Fitting a nanobody to an ABM domain-containing protein

The site on this ABM domain-containing protein from Porphyromonadaceae poses a mixed chemical problem. Its helices and neighboring strands expose greasy side chains among charged ones, so a binder has to cover the former without leaving the latter buried and unpaired. The binder here is a nanobody, numbered sequentially along its chain rather than by an antibody scheme. Every structure and every effect described comes from comparing computed models, and none is measured.

Target sequence: MIRINVALRVKLENKEKLIEVLRELAVKSRQENGCIGYDIFSNMMEPDRLEIIETWANADVLETHRNTEHFIRLVPQMIALSEEKTTDKFTYEVI

Starting nanobody: QVQLQESGGGLVQAGGSLRLSCAVSGSLSSNHALGWYRQAPGKQREFVASIINSGITFYRDSVKGRFTISRDNAKNTVYLQMNSLKPEDTAVYYCNALELYDDFWGDPEIYWGQGTQVTVSS

Each variant is built on the working design, the best so far, and compared with it. Changes are always in the binder.

The first variant has asparagine in place of Ala33, a CDR1 residue that rests against the target's Ile72. Predicted binding after this change is reduced. Asn33 still touches Ile72, but the binder's Leu98 no longer does, and its Phe58 leaves the target's Thr68. A larger, polar side chain probably disturbs the packing around the isoleucine. Alanine stays.

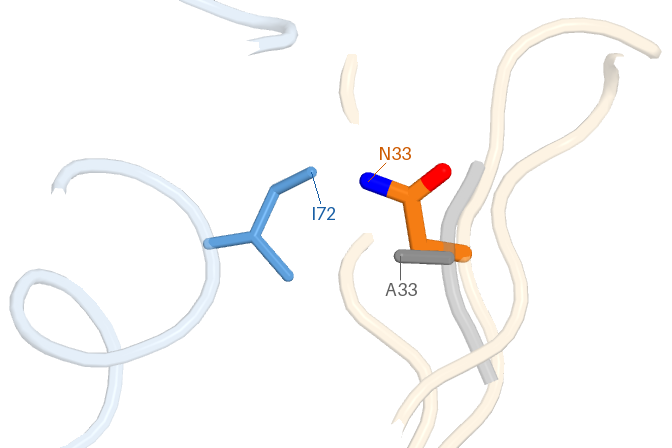
Asparagine in place of Ala33 beside Ile72, with the old side chain gray, the new one orange and target residues blue. The close-ups each come from a single predicted structure, whose polar contacts are dashed; the discussion ignores those that don't recur across predictions.

Consider glutamate in place of Asp107, a CDR3 residue that forms a salt bridge with the target's Lys85 and both hydrogen-bonds to and lies against its Thr87. The change tends to leave predicted binding alone. Glu107 makes the same contacts, which suggests room for an acid of either length. The working design keeps aspartate.

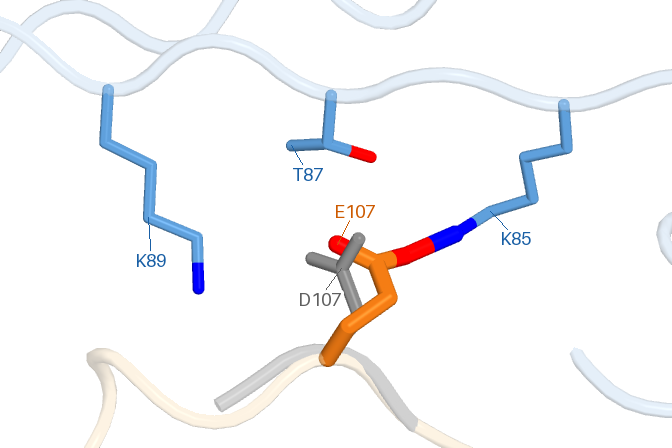
Glutamate in place of Asp107, with the target's Lys85, Thr87 and Lys89.

Next comes phenylalanine in place of Leu100, which in CDR3 leans on the target's Phe71 and makes a backbone hydrogen bond to its Arg66. This variant is predicted to bind less tightly than the working design. The ring touches Arg66, Phe71 and Ile72, but the hydrogen bond goes, and the binder's Phe58 and Phe104 lose some packing. The extra bulk may displace the loop, and leucine stays.

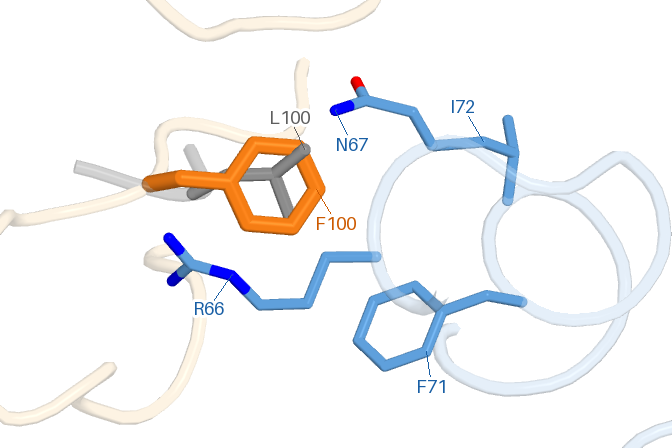
Phenylalanine in place of Leu100, with the target's Arg66, Asn67, Phe71 and Ile72.

Another variant combines phenylalanine in place of Ile52, phenylalanine in place of Leu100 and asparagine in place of Trp105. Ile52, in CDR2, touches the target's Ile72, while Trp105, in CDR3, covers its Lys89 and Thr91 and bonds to Lys89 through the backbone. With these changes, the modelled binder appears to fall far short of the working design. No reliable placement emerges, so contacts offer no explanation. Phe100 is unfavorable alone, but the other changes cannot be separated. None is kept.

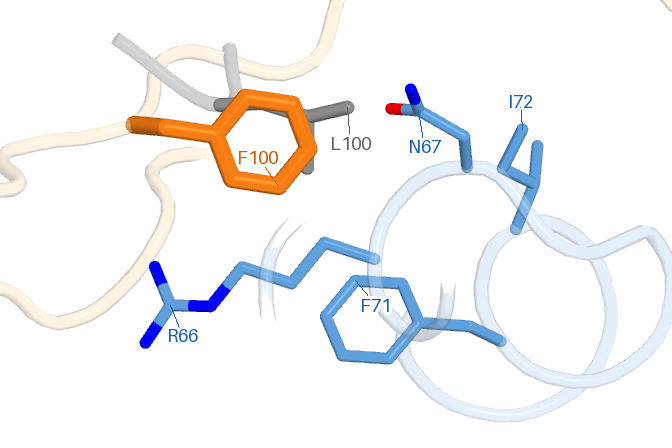
Phenylalanine in place of Leu100, one of this variant's changes, with the target's Arg66, Asn67, Phe71 and Ile72.

The next set is valine in place of Ala33, leucine in place of Phe58 and arginine in place of Gly106. Phe58 spreads across the target's Thr68, Glu69 and Ile72, while Gly106 only grazes its Arg66 and Lys89. In the prediction, this binder plausibly holds the target far worse. Arg106 gains a backbone bond to Lys89, but Leu58 misses Thr68, and the binder's Leu98 and Pro108 lose their hydrophobic contacts. That loosening may be the cost, though no single change can be blamed. The set is dropped.

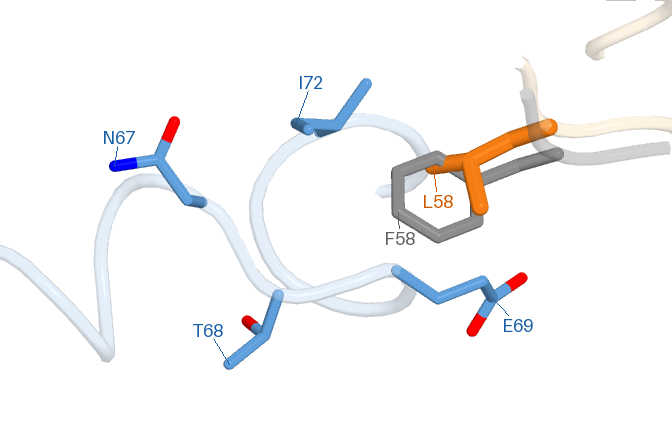
Leucine in place of Phe58, with the target's Asn67, Thr68, Glu69 and Ile72.

Leucine in place of Ala33 puts a larger hydrocarbon where a methyl group meets the target's Ile72. Predicted binding is greatly reduced, and the model cannot settle on a docked arrangement. Since polar and greasy replacements both fare poorly, lack of room is the likeliest reading. Alanine again stays.

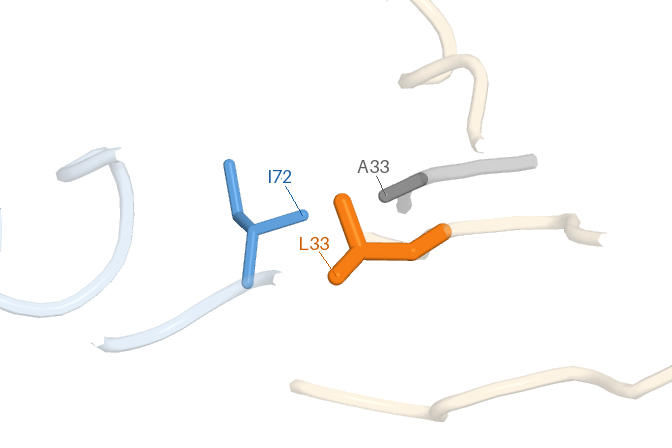
Leucine in place of Ala33, with the target's Ile72.

Consider tyrosine in place of Ile52, tryptophan in place of Phe58 and valine in place of Leu100. The first two old residues share the target's Ile72, and the third meets its Arg66 and Phe71. The combination tends to worsen predicted binding severely and yields no trustworthy pose. Enlarging two neighbors may crowd the helix, but that is conjecture. The working design is unchanged.

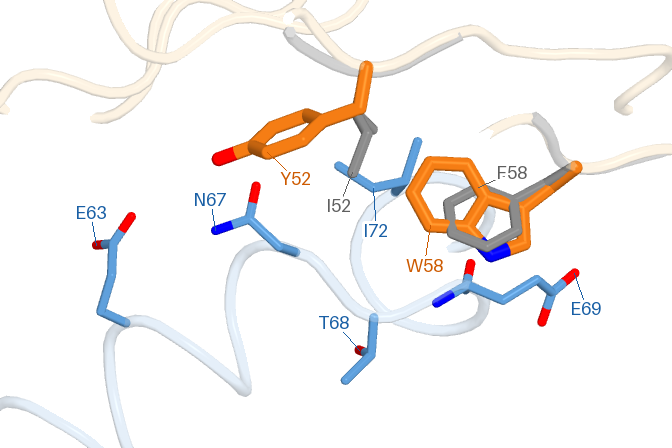
Tryptophan in place of Phe58 and tyrosine in place of Ile52, laid onto the earlier design's pose, with the target's Glu63, Asn67, Thr68, Glu69 and Ile72.

The following variant has tyrosine in place of Phe58, serine in place of Asp103 and isoleucine in place of Phe104. Phe58 covers the target's Thr68, Glu69 and Ile72, and Asp103 hardly reaches its Arg66. Phe104 sits against the target's Ile2, Ala59 and Leu62, with backbone bonds to Arg66 and Lys89. The complex is predicted to be tighter, and this becomes the working design.

Tyr58 retains the ring's packing and adds a hydrogen bond to the backbone of the target's Asn67. Ile104 lies along Ala59, Leu62, Glu63 and Arg66, giving up Ile2 and the Arg66 bond, and Trp105 loses its bond to Lys89. The backbones of the binder's Tyr101 and Ser103 now bond to Arg66. A better-seated loop and a newly placed hydroxyl could both contribute, so the credit belongs to the set.

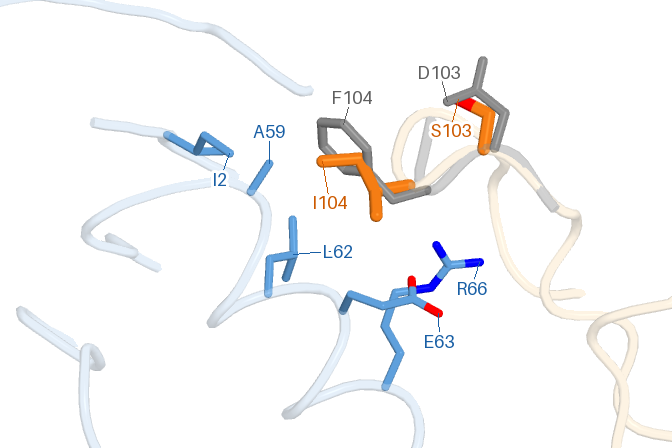
Isoleucine in place of Phe104 and serine in place of Asp103, with the target's Ile2, Ala59, Leu62, Glu63 and Arg66.

Leucine in place of Ile52 moves the branch point of a side chain that touches the target's Ile72. With this change, the binder appears in the model to outbind the working design, and it is carried forward. Leu52 reaches the target's Asn67 as well as Ile72, while packing on Arg66 passes from the binder's Ile104 to Leu100. Branching farther from the backbone probably fits this helix better at no extra volume.

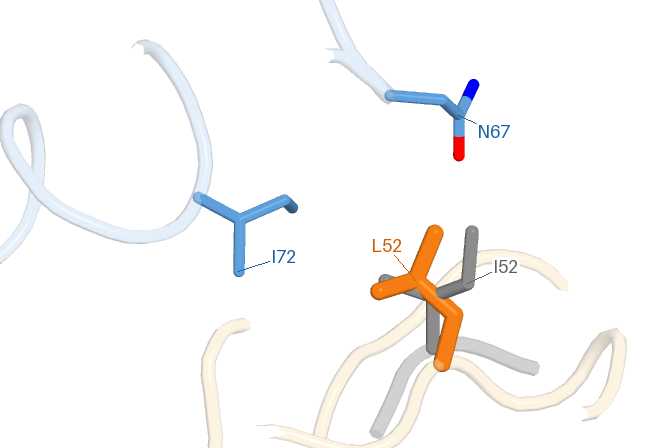
Leucine in place of Ile52, with the target's Asn67 and Ile72.

Aspartate in place of Leu98 alters a CDR3 residue that spans the target's Ile72 and Pro76. By the prediction, this binder plausibly grips far worse, and no dependable complex forms in the model. A carboxylate would pay heavily to shed water against these nonpolar side chains, which is the probable reason. Leucine stays.

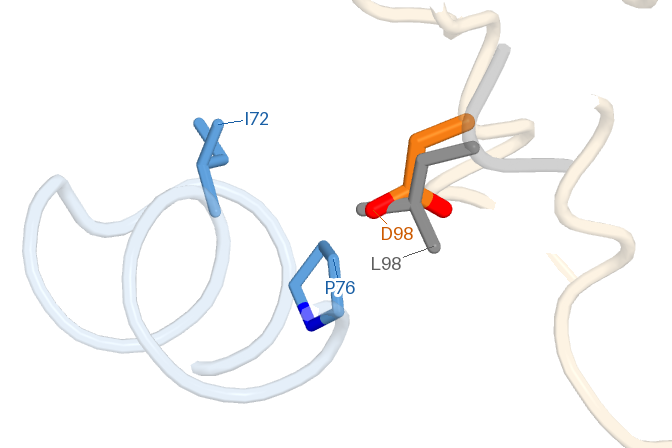
Aspartate in place of Leu98, with the target's Ile72 and Pro76.

Next is methionine in place of Pro108, the CDR3 proline that lies against the target's Phe71. Predicted binding after the change is reduced. Met108 reaches Val75 and Ile79 as well as Phe71, yet the binder's Asp107 stops packing against the target's Thr87. Proline's restraint on the loop may be worth more than the added hydrophobic reach, and it is retained.

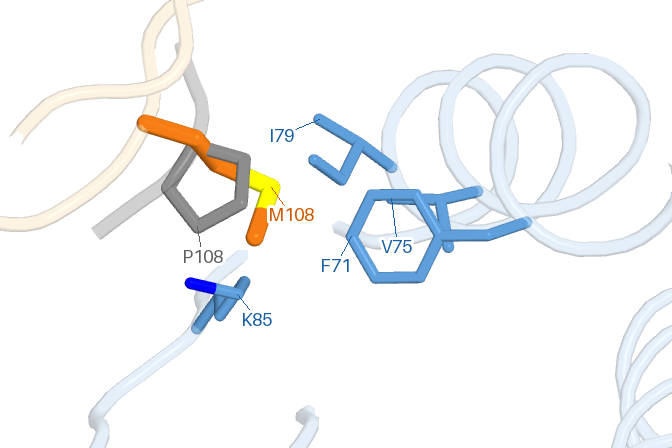
Methionine in place of Pro108, with the target's Phe71, Val75, Ile79 and Lys85.

Consider glutamine in place of Leu98, an uncharged amide where leucine contacts the target's Ile72 and Pro76. It tends to worsen predicted binding sharply. Gln98 keeps Pro76 and hydrogen-bonds to the backbone of Ile72, but the binder's Leu100 and Tyr101 lose contacts with the target's Arg66. Taken with the aspartate result, this suggests that the patch needs hydrocarbon cover even when a polar group finds a partner. The change is dropped.

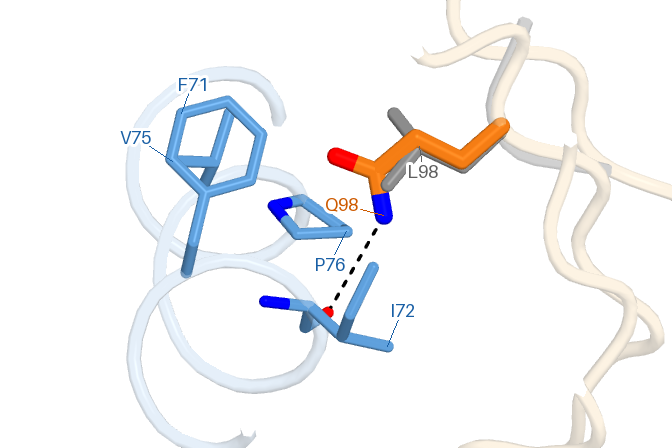
Glutamine in place of Leu98, with the target's Phe71, Ile72, Val75 and Pro76.

Tyrosine in place of Leu100 replaces a residue that now lies against the target's Arg66 and Phe71 and bonds to Arg66 through its backbone. The variant is expected to bind far less tightly than the working design. Tyr100 hydrogen-bonds to the target's Asn67 and touches Arg66 and Ile72, but leaves Phe71, and the backbone bonds from positions 100 and 101 to Arg66 disappear. As with phenylalanine, a ring seems to unseat the loop. Leucine stays.

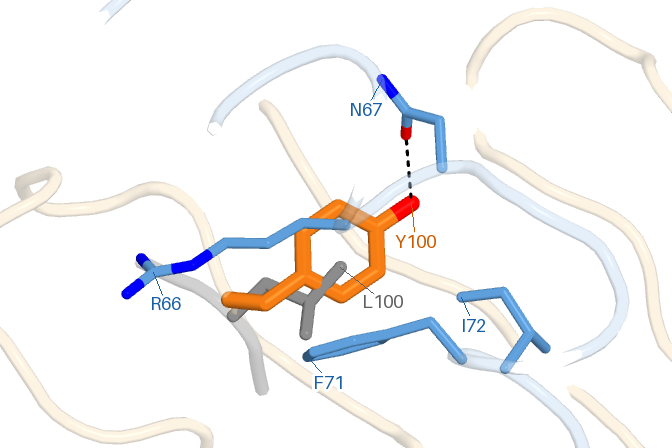
Tyrosine in place of Leu100, with the target's Arg66, Asn67, Phe71 and Ile72.

Three CDR3 changes come together next: glutamine in place of Tyr101, threonine in place of Ser103 and alanine in place of Gly106. The old residues make backbone bonds, the first two to the target's Arg66 and the glycine to its Lys89. The modelled binder appears to underperform the working design. Gln101 and Ala106 preserve their bonds, but Thr103 only brushes Arg66, and the binder's Pro108 leaves the target's Phe71. The loop's shape may have shifted, though the cause is not isolated. None is kept.

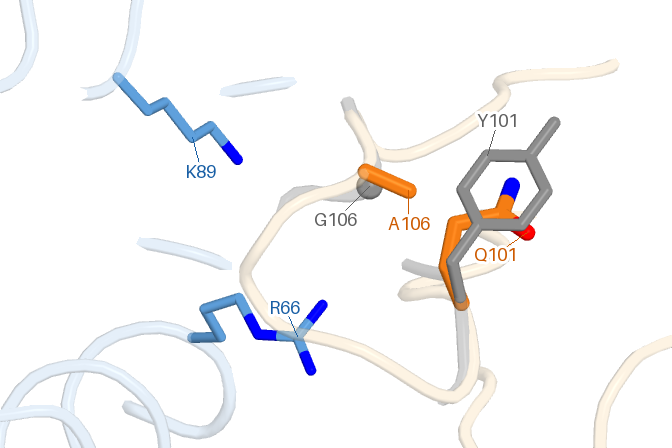
Alanine in place of Gly106 and glutamine in place of Tyr101, with the target's Arg66 and Lys89.

Threonine in place of Leu52 shortens the side chain that meets the target's Asn67 and Ile72. This binder plausibly binds far worse, according to the model. Thr52 scarcely reaches Ile72, the binder's Ala33 loses that contact, and its Tyr58 parts from the target's Asn67 and Thr68. A small polar residue probably leaves a gap that loosens its neighbors. Leucine is retained.

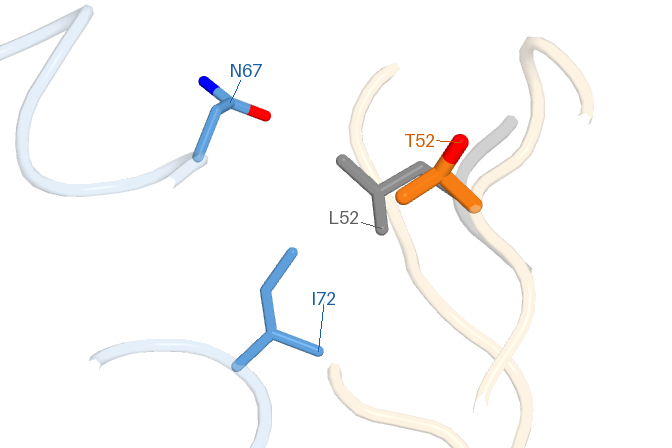
Threonine in place of Leu52, with the target's Asn67 and Ile72.

Another variant has isoleucine in place of Ala33, glutamate in place of Tyr101 and threonine in place of Trp105. The old residues respectively touch the target's Ile72, bond to its Arg66, and cover its Ile2, Lys89 and Thr91. Predicted binding is greatly reduced. Ile33 and Glu101 keep the old contacts, but Thr105 makes only glancing contact with Lys89, and the binder's Leu52 and Tyr58 pull away from the target's Asn67. Crowding at position 33 and uncovered strands are both credible causes. The set is dropped.

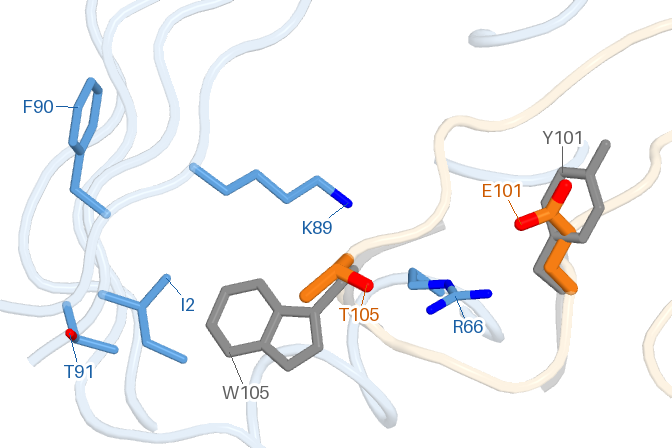
Threonine in place of Trp105 and glutamate in place of Tyr101, with the target's Ile2, Arg66, Lys89, Phe90 and Thr91.

Consider isoleucine in place of Leu100, an isomer of the residue that meets the target's Arg66 and Phe71. It tends to worsen predicted binding. Ile100 keeps the backbone bond to Arg66 but trades Phe71 for Ile72, and the loop rearranges, with the binder's Ile104 leaving the target's Leu62 and Glu63. Shape therefore seems to matter here as well as size. Leucine stays.

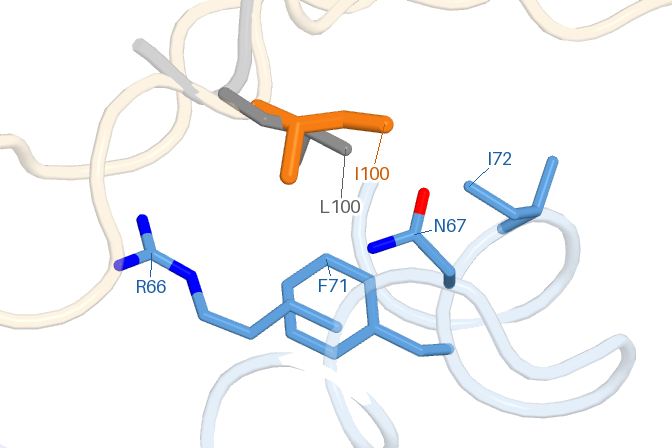
Isoleucine in place of Leu100, with the target's Arg66, Asn67, Phe71 and Ile72.

The next variant carries proline in place of Asn31, lysine in place of Tyr58 and glutamine in place of Leu100. Asn31, in CDR1, hydrogen-bonds to the target's Glu63, Tyr58 engages its Asn67, Thr68, Glu69 and Ile72, and Leu100 meets its Arg66 and Phe71. The complex is predicted to be far weaker than the working design's. Pro31 touches Asn67 instead, Lys58 contacts only Glu69 and Arg73, and Gln100 bonds to Arg66 but abandons Phe71. Lost hydrophobic cover is a likely cost, though each change's share is unknown. None is kept.

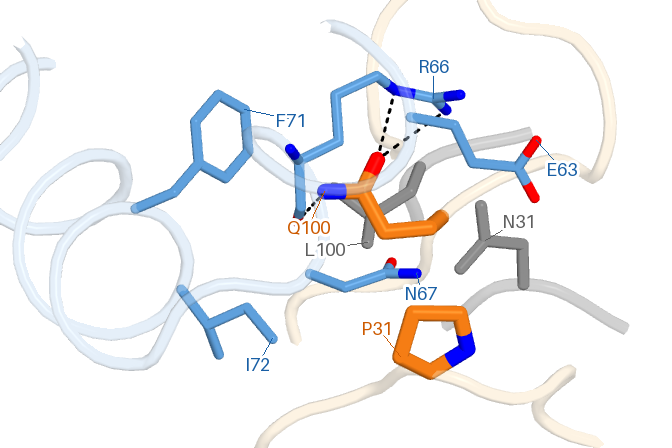
Glutamine in place of Leu100 and proline in place of Asn31, with the target's Glu63, Arg66, Asn67, Phe71 and Ile72.

Threonine in place of Ile110 puts a smaller, more polar side chain where CDR3 touches the target's Pro76 and Ile79. With this change, the binder appears in the model to outbind the working design, and it is carried forward. Thr110 keeps only Pro76, but the binder's Asn96 now reaches Pro76, its Leu98 reaches Phe71, and the backbone of its framework Arg45 bonds to Gln77. Trimming this residue may let the surrounding surface settle closer to the helix.

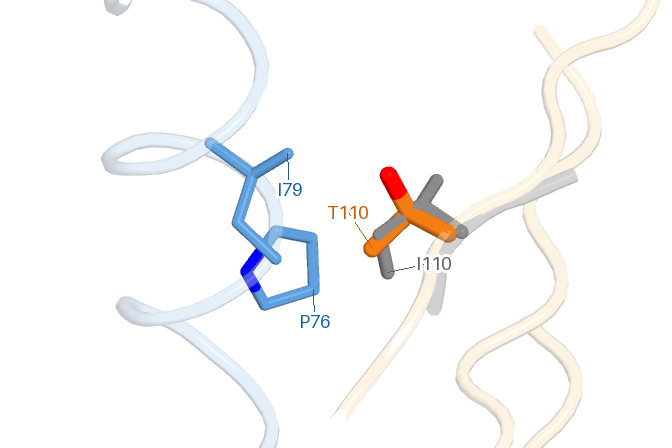
Threonine in place of Ile110, with the target's Pro76 and Ile79.

That variant is the best overall. It differs from the start by Leu52, Tyr58, Ser103, Ile104 and Thr110, and is predicted to bind far better, with a confidently modelled interface.

Final nanobody: QVQLQESGGGLVQAGGSLRLSCAVSGSLSSNHALGWYRQAPGKQREFVASILNSGITYYRDSVKGRFTISRDNAKNTVYLQMNSLKPEDTAVYYCNALELYDSIWGDPETYWGQGTQVTVSS

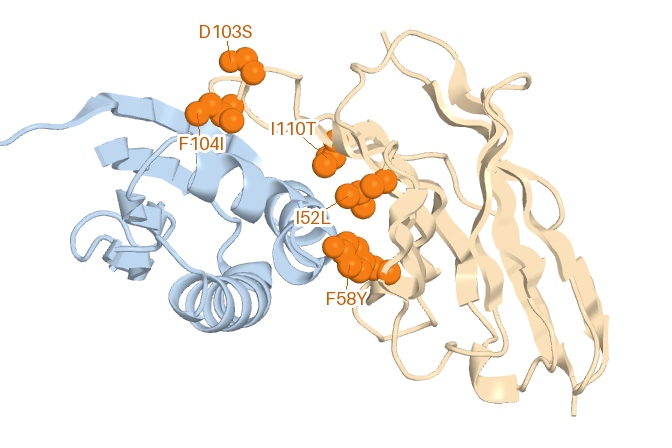
The whole final complex, with the target pale blue, the binder pale orange and the side chains that differ from the start as orange spheres.

The predictions favor closely fitted hydrophobic cover over the target's Phe71, Ile72 and Pro76. On the binder, that means a small alanine at 33 and leucines at 52, 98 and 100. Tyr58, which adds a bond to the target's Asn67, is favored as part of a set with Ser103 and Ile104. The framework's Tyr37, Phe47 and Trp112 extend the contact along the helix, though they are never varied.

The favored CDR3 presents its backbone to the target's Arg66 and Lys89, holds an acid at 107 beside Lys85, and keeps proline at 108, with the smaller threonine preferred to isoleucine at 110. Trp105 covers the target's strands, but is never changed alone. The predictions disfavor enlarging position 33, making 52 small and polar, putting polar groups at 98, and using rings or isoleucine at 100. Above all, they disfavor new contacts that come at the expense of the neighbors' fit.